# Substitution by substitution: a nanobody against the PLEKHN1 PH domain

The target is the PH domain of human pleckstrin homology domain-containing family N member 1.

Target sequence: VVHYAKVQLRFQHSQDVSDCYLELFPAHLYFQAHGSEGLTFQGLLPLTELSVCPLEGSREHAFQITGPLPAPLLVLCPSRAELDRWLYHLEKQTALL

Starting nanobody, numbered sequentially rather than by an antibody scheme: EVQLVESGGGLVQPGRSLTLSCAASGFTVSDWEMGWYRQAPGKQRELVAAIEGYIIAIADSVKGRFTISRDNAKNSIYLQMNSLRPEDTALYYCAAYDFNVLRRYWGQGTQVTVSS

In silico complex, binder last:
Amino acid sequence: VVHYAKVQLRFQHSQDVSDCYLELFPAHLYFQAHGSEGLTFQGLLPLTELSVCPLEGSREHAFQITGPLPAPLLVLCPSRAELDRWLYHLEKQTALL
Amino acid sequence: EVQLVESGGGLVQPGRSLTLSCAASGFTVSDWEMGWYRQAPGKQRELVAAIEGYIIAIADSVKGRFTISRDNAKNSIYLQMNSLRPEDTALYYCAAYDFNVLRRYWGQGTQVTVSS
């Protein structure tokens, strides 16, 4: 794995957030998150199909993932330092493809 | 017109497998949230699995046994059901959610019965 960290994920159609480890592989972004009501969410997202955008003007340290998803996925990092590490690694891995 | 047509249900013994299919028309399955729900007699309809883009949701009660997939070329989704148990007996519905009008559409359902 290229990078991994504990983050909170928010799906646009839900106000709930899910704690999980977000894992960056050379060509994919992976997560498994336990949601409410007995559901597990899994994503194996190809980096070539994603767009990553920092969330400016927010008090939260977050970025959005968009791409072939009907709705954007919000990633909430625990700190500005962790947000910066994610943006660096994602940009670097995407450029290598 | 949005249409969802399920198939593949039947009567099977415990421990066996079935594959459910849902053929969609009137929209492109990759643009919507697609899912499988089930309802046993006297119980509430519950989500079994859903797929939206590269993200899936799976009910903990079937995790490790059931797998949802999507075939964009056939405009269809599938539910592979392995290690079936009697408690999986239900009417299984294909569902599609249109994010533009915030409406869920339902198929007619296909019966799965797991019994000795």

Every structure and binding effect described here was computed, and none was measured.

## Step 1: Y54W and I56V

Y54W and I56V, both in the nanobody's CDR2, left predicted binding about the same, so the starting design remained the parent. Tryptophan preserved tyrosine's packing against target L45, P46, E49 and P68 and its hydrogen bond to E49, adding L69 but losing a backbone bond to L44. Valine gave up packing on target Q42 while keeping the backbone hydrogen bond.

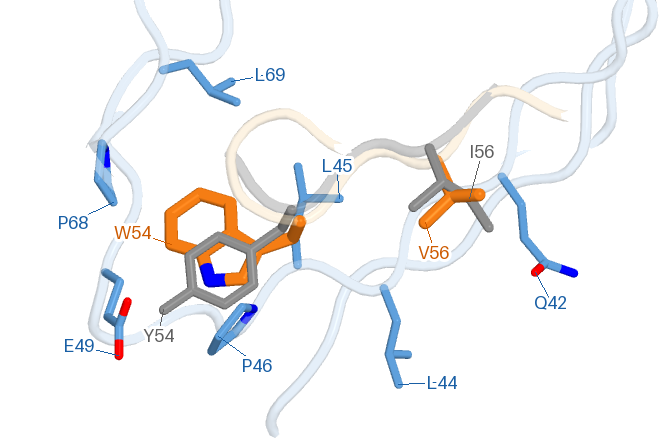
Y54W and I56V near target Q42, L45, P46, E49 and P68, with old side chains gray, new ones orange and target residues blue. The close-ups each come from a single predicted structure, whose polar contacts are dashed; the discussion ignores those that don't recur across predictions.

## Step 2: Y54N and F99Y

Pairing Y54N with F99Y in CDR3 brought a large predicted loss and was rejected. The short asparagine only grazed the patch that tyrosine had covered. Y99 still lay against target H13 and P70 and added a hydrogen bond to H13, which makes the missing ring at 54 the likelier cause.

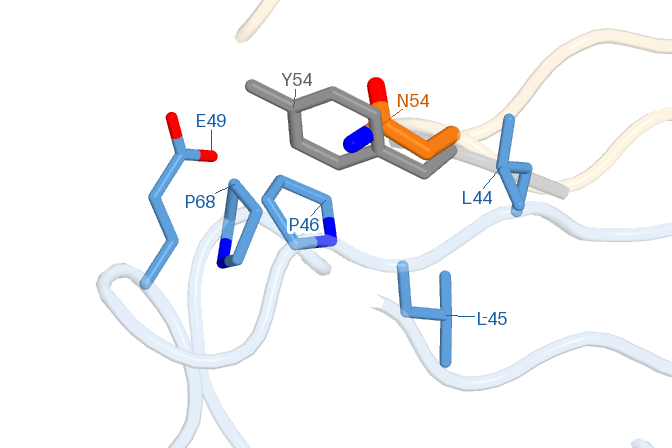
Y54N beside target L44, L45, P46, E49 and P68.

## Step 3: I55T and F99R

I55T and F99R made no clear difference to the prediction, and the parent stayed. Threonine largely withdrew from the target's hydrophobic F11, F31 and L69, while arginine left target H13 and scarcely reached P70. The contacts do not explain why losing this much packing was tolerated.

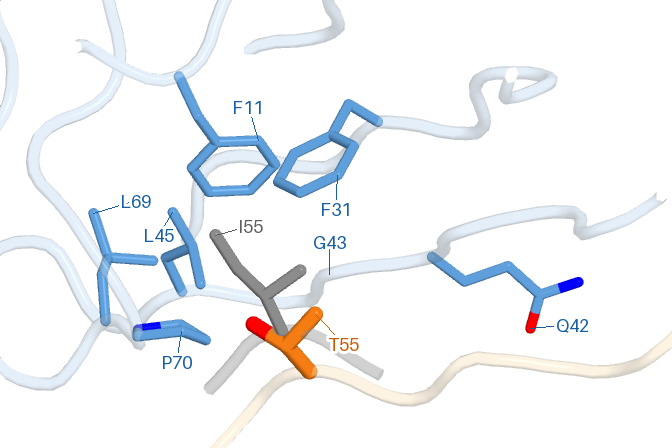
I55T among target F11, F31, L45, L69 and P70.

## Step 4: D31W and I56T

With D31W in CDR1 and I56T, predicted binding held level, and neither was kept. The binder's D31 had only brushed target P70, and tryptophan found no lasting partner. Threonine, like valine earlier, retained just the backbone bond to target Q42.

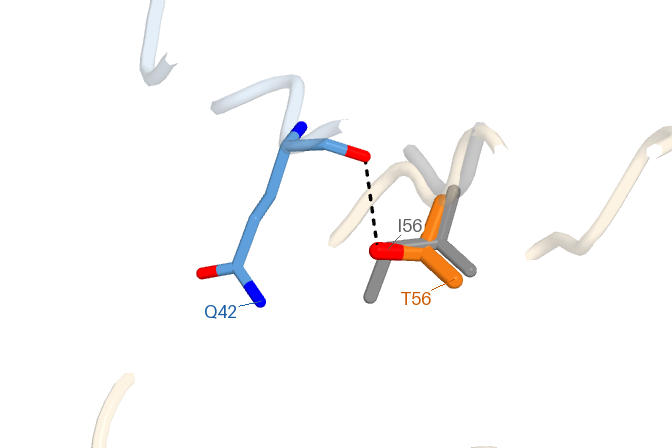
I56T next to target Q42.

## Step 5: I56G and F99L

I56G and F99L produced a predicted loss and were dropped. Glycine kept only the backbone bond to target Q42, and leucine lost hold of target H13 and P70. Similar contact losses had been tolerated before, so flexibility may matter: isoleucine, valine and threonine favor an extended backbone, whereas glycine could loosen it.

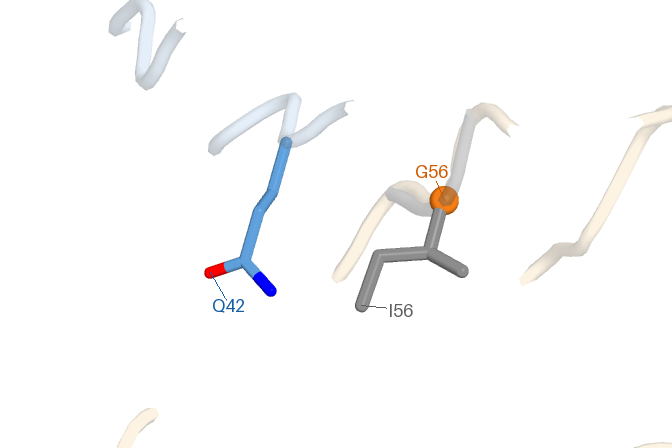
I56G next to target Q42.

## Step 6: Y54N and I55D

A large predicted loss followed Y54N and I55D, leaving the parent in place. The variant could not be placed reliably on the target, so its contacts are unknown. Removing the ring at 54 while bringing a negative charge toward target F11, F31 and L69 plausibly undermined two neighboring contact points.

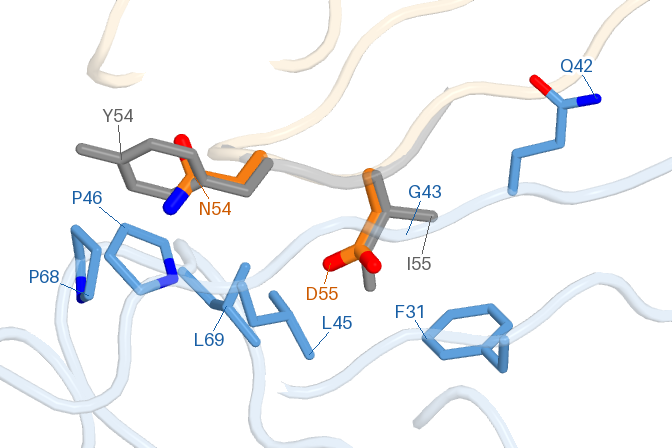
Y54N and I55D laid onto the parent's pose, near target F31, L45, P46, P68 and L69.

## Step 7: A57V and I58N

The CDR2 substitutions A57V and I58N gave a predicted gain and became part of the parent. Alanine had touched target F41, and the larger valine reached both F41 and L39, although binder D60 lost its own L39 contact. N58 maintained the backbone bond to target T40. Better hydrophobic filling is a reasonable explanation, but neither substitution was tried alone.

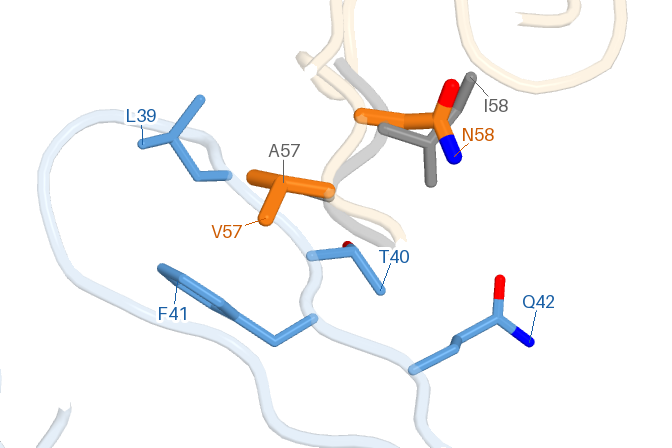
A57V and I58N along target L39, T40, F41 and Q42.

## Step 8: E33S and E52I

E33S in CDR1 and E52I in CDR2 were discarded after a large predicted loss. In the parent, E33 packed against and hydrogen-bonded to target H13, and E52 rested on target P70. No dependable binding arrangement emerged for the variant, leaving it unclear which glutamate was missed more.

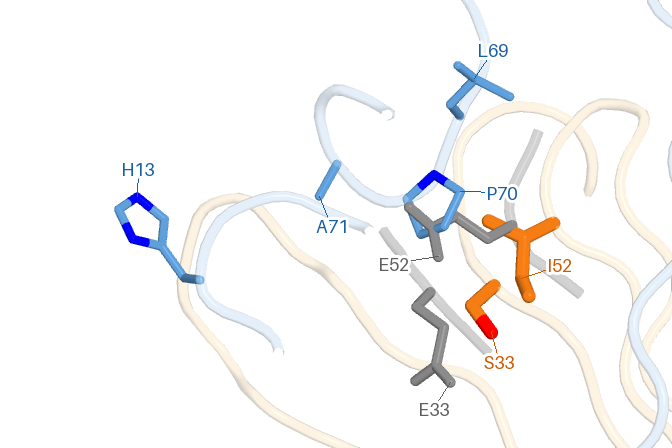
E33S and E52I with target H13, L69, P70 and A71.

## Step 9: E52A and Y54F

The prediction hardly moved with E52A and Y54F, so the parent was retained. Alanine nearly lost touch with target P70. Phenylalanine covered target L45, P46 and E49 and made a backbone bond to L44, but lacked the P68 contact and the E49 hydrogen bond. Binder E33 and I55 also lost some packing. The ring at 54 appeared to matter more than its hydroxyl.

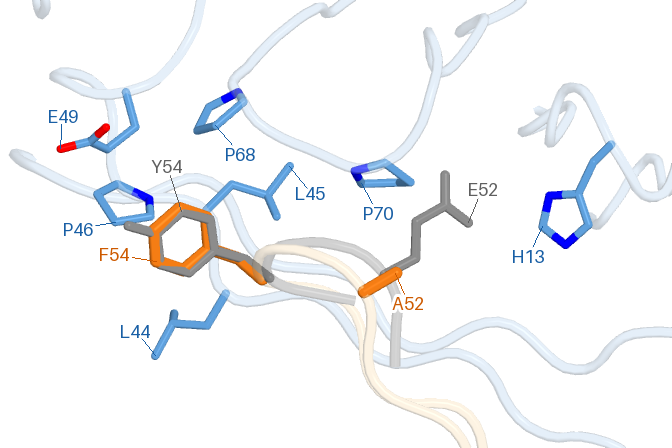
E52A and Y54F near target L44, L45, P46, E49 and P70.

## Step 10: E33H and A59R

E33H and A59R yielded a predicted gain, and both were carried forward. In CDR2, A59 had hardly reached the target, whereas the long arginine lay against target L39 and hydrogen-bonded to the E37 backbone. H33 packed on target H13 without glutamate's hydrogen bond, and binder K63 left target T40. Arginine's reach may have helped, though histidine could share the credit.

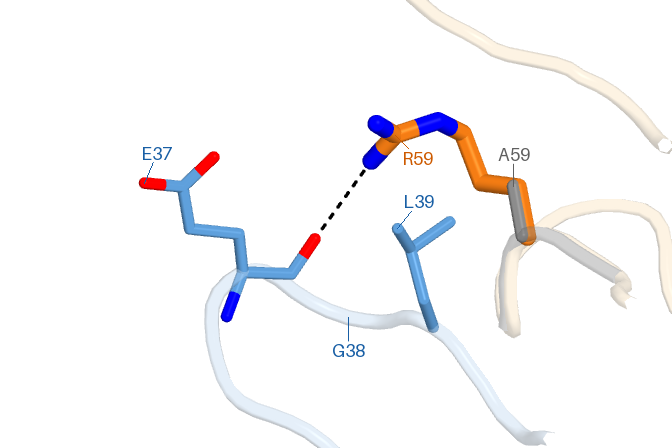
A59R beside target E37, G38 and L39.

## Step 11: I55Y and F99Y

Combining I55Y and F99Y caused a large predicted loss, and the parent stood. Y55 still met target F11 and F31 but traded L69 for F41 and P70. Binder positions 33, 97 and 99 all lost their packing on target H13, although K63 regained target T40. A bulky ring at 55 may have shifted the nanobody away from that loop.

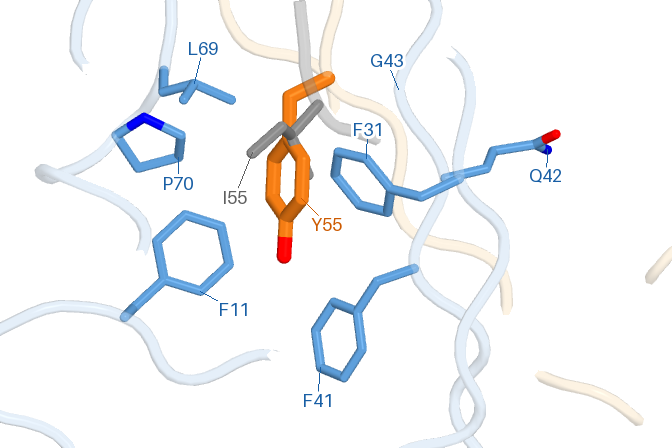
I55Y among target F11, F31, F41, L69 and P70.

## Step 12: E52D and Y54K

E52D with Y54K also led to a large predicted loss and was set aside. Aspartate held on to target P70. Lysine contacted target P46 and P68, with a backbone bond to the latter, but left L45 and E49. Packing on target H13 disappeared too, despite new contacts elsewhere. A flexible cation seemed a poor replacement for a flat ring, even beside an acidic residue.

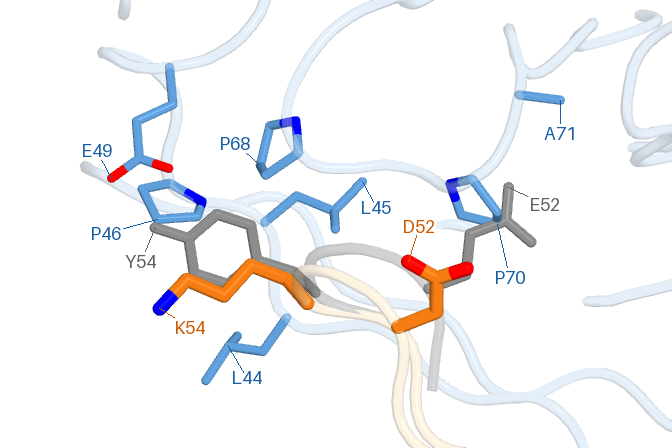
E52D and Y54K near target L45, P46, E49, P68 and P70.

## Step 13: H33E and G53A

The result of H33E and G53A was a predicted loss, so neither was adopted. The restored glutamate only skimmed target H13, while the new methyl group in CDR2 met target L69. Since glutamate had engaged H13 earlier, alanine may have disturbed a turn that suited glycine.

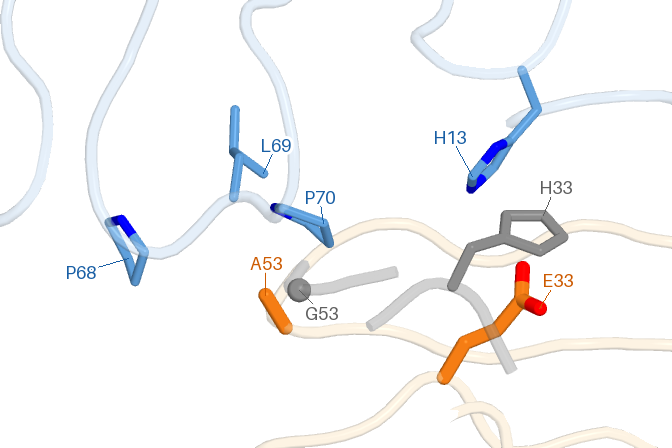
H33E and G53A with target H13, P68, L69 and P70.

## Step 14: F99Y and L102E

F99Y and L102E, both in CDR3, delivered a predicted gain and formed the new parent. Tyrosine kept phenylalanine's contacts with target H13, P70 and A71 and added Q12. L102 had been marginally near target Q12, and glutamate made no persistent contact. F99Y had accompanied two large losses, but this time positions 54 and 55 were intact. Its contribution cannot be separated from that of L102E.

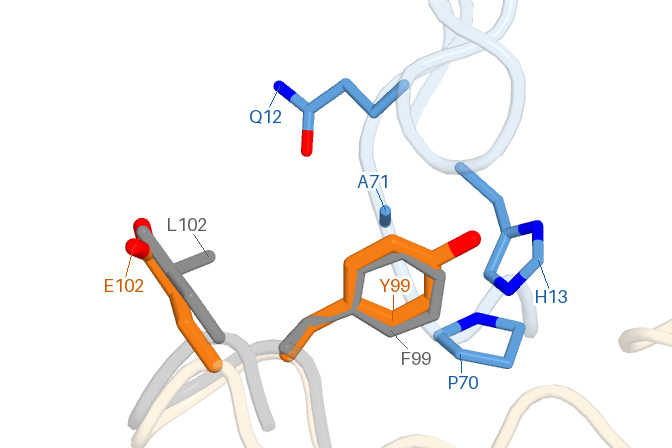
F99Y and L102E near target Q12, H13, P70 and A71.

## Step 15: I55F and R59Y

I55F and R59Y incurred a large predicted loss and went no further. The modelled complex was too uncertain to assign contacts. A ring at 55 may again have crowded target F11, F31 and L69, but replacing the arginine that bonded to target E37 could also be responsible.

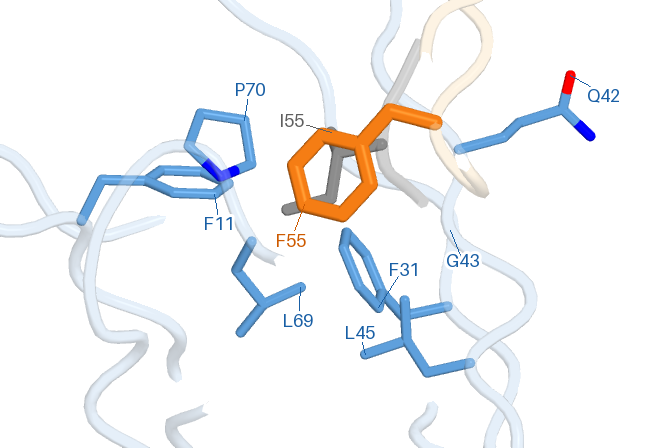
I55F with target F11, F31, L45, L69 and P70.

## Step 16: H33L and Y97F

A predicted loss came with H33L and Y97F, and the parent was unchanged. In that parent, H33 both packed against target H13 and hydrogen-bonded to it, while leucine could only pack. Without its hydroxyl, CDR3 residue 97 no longer held contact with H13. Together, these changes suggest that this target histidine prefers polar neighbors.

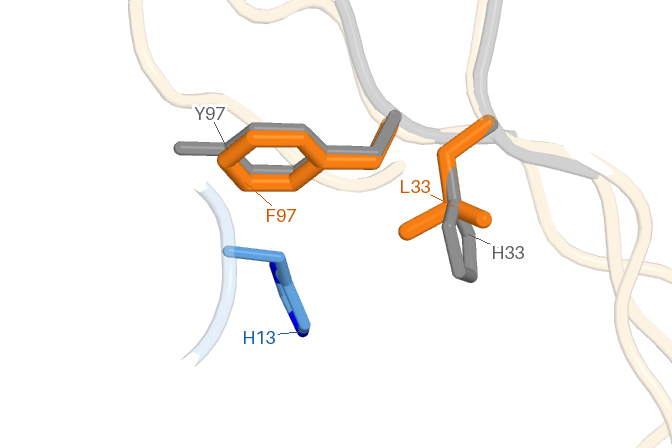
H33L and Y97F around target H13.

## Step 17: H33R and N58I

H33R and N58I registered a predicted loss and were not retained. Arginine lost contact with target H13, as did binder Y97 and R104, and Y99 left target Q12. I58 kept the backbone bond to target T40, which binder K63 touched again. The disruption around H13 points toward arginine, without clearing the reversion at 58.

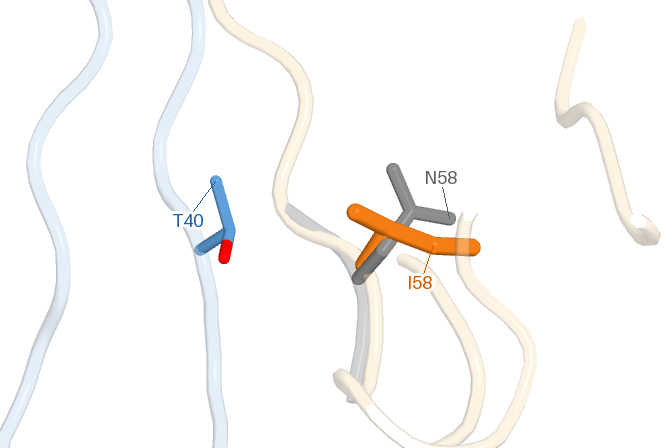
N58I next to target T40.

## What this target wants from a binder

The best design came from step 14. It carried E33H, A57V, I58N, A59R, F99Y and L102E, and showed a large predicted gain over the start, with a confidently modelled interface.

Final sequence: EVQLVESGGGLVQPGRSLTLSCAASGFTVSDWHMGWYRQAPGKQRELVAAIEGYIIVNRDSVKGRFTISRDNAKNSIYLQMNSLRPEDTALYYCAAYDYNVERRYWGQGTQVTVSS

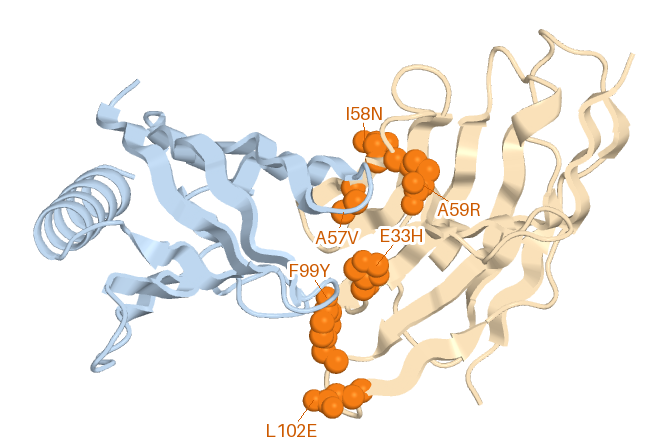
The whole final complex, with the target pale blue, the binder pale orange and side chains that differ from the start as orange spheres.

The predictions favor an extended CDR2 segment running along the target's strand, with binder residues 56, 58 and framework residue 60 making backbone hydrogen bonds to target Q42, T40 and G38. Along it, they favor a β-branched residue at 56, valine at 57 against target L39 and F41, and arginine at 59 reaching target E37.

Binder position 54 fared best with an aromatic ring over target L45, P46 and E49. Position 55 suited a compact side chain, with isoleucine meeting target F11, F31 and L69 and threonine tolerated. Around target H13, the predictions favor rings that can also hydrogen-bond, namely binder H33, Y97 and Y99, supported by R104.

The modelled losses argue against asparagine or lysine at 54, aromatics or aspartate at 55, glycine at 56, and replacing G53 or H33. Because every substitution came with a partner, these single-position preferences remain inferences.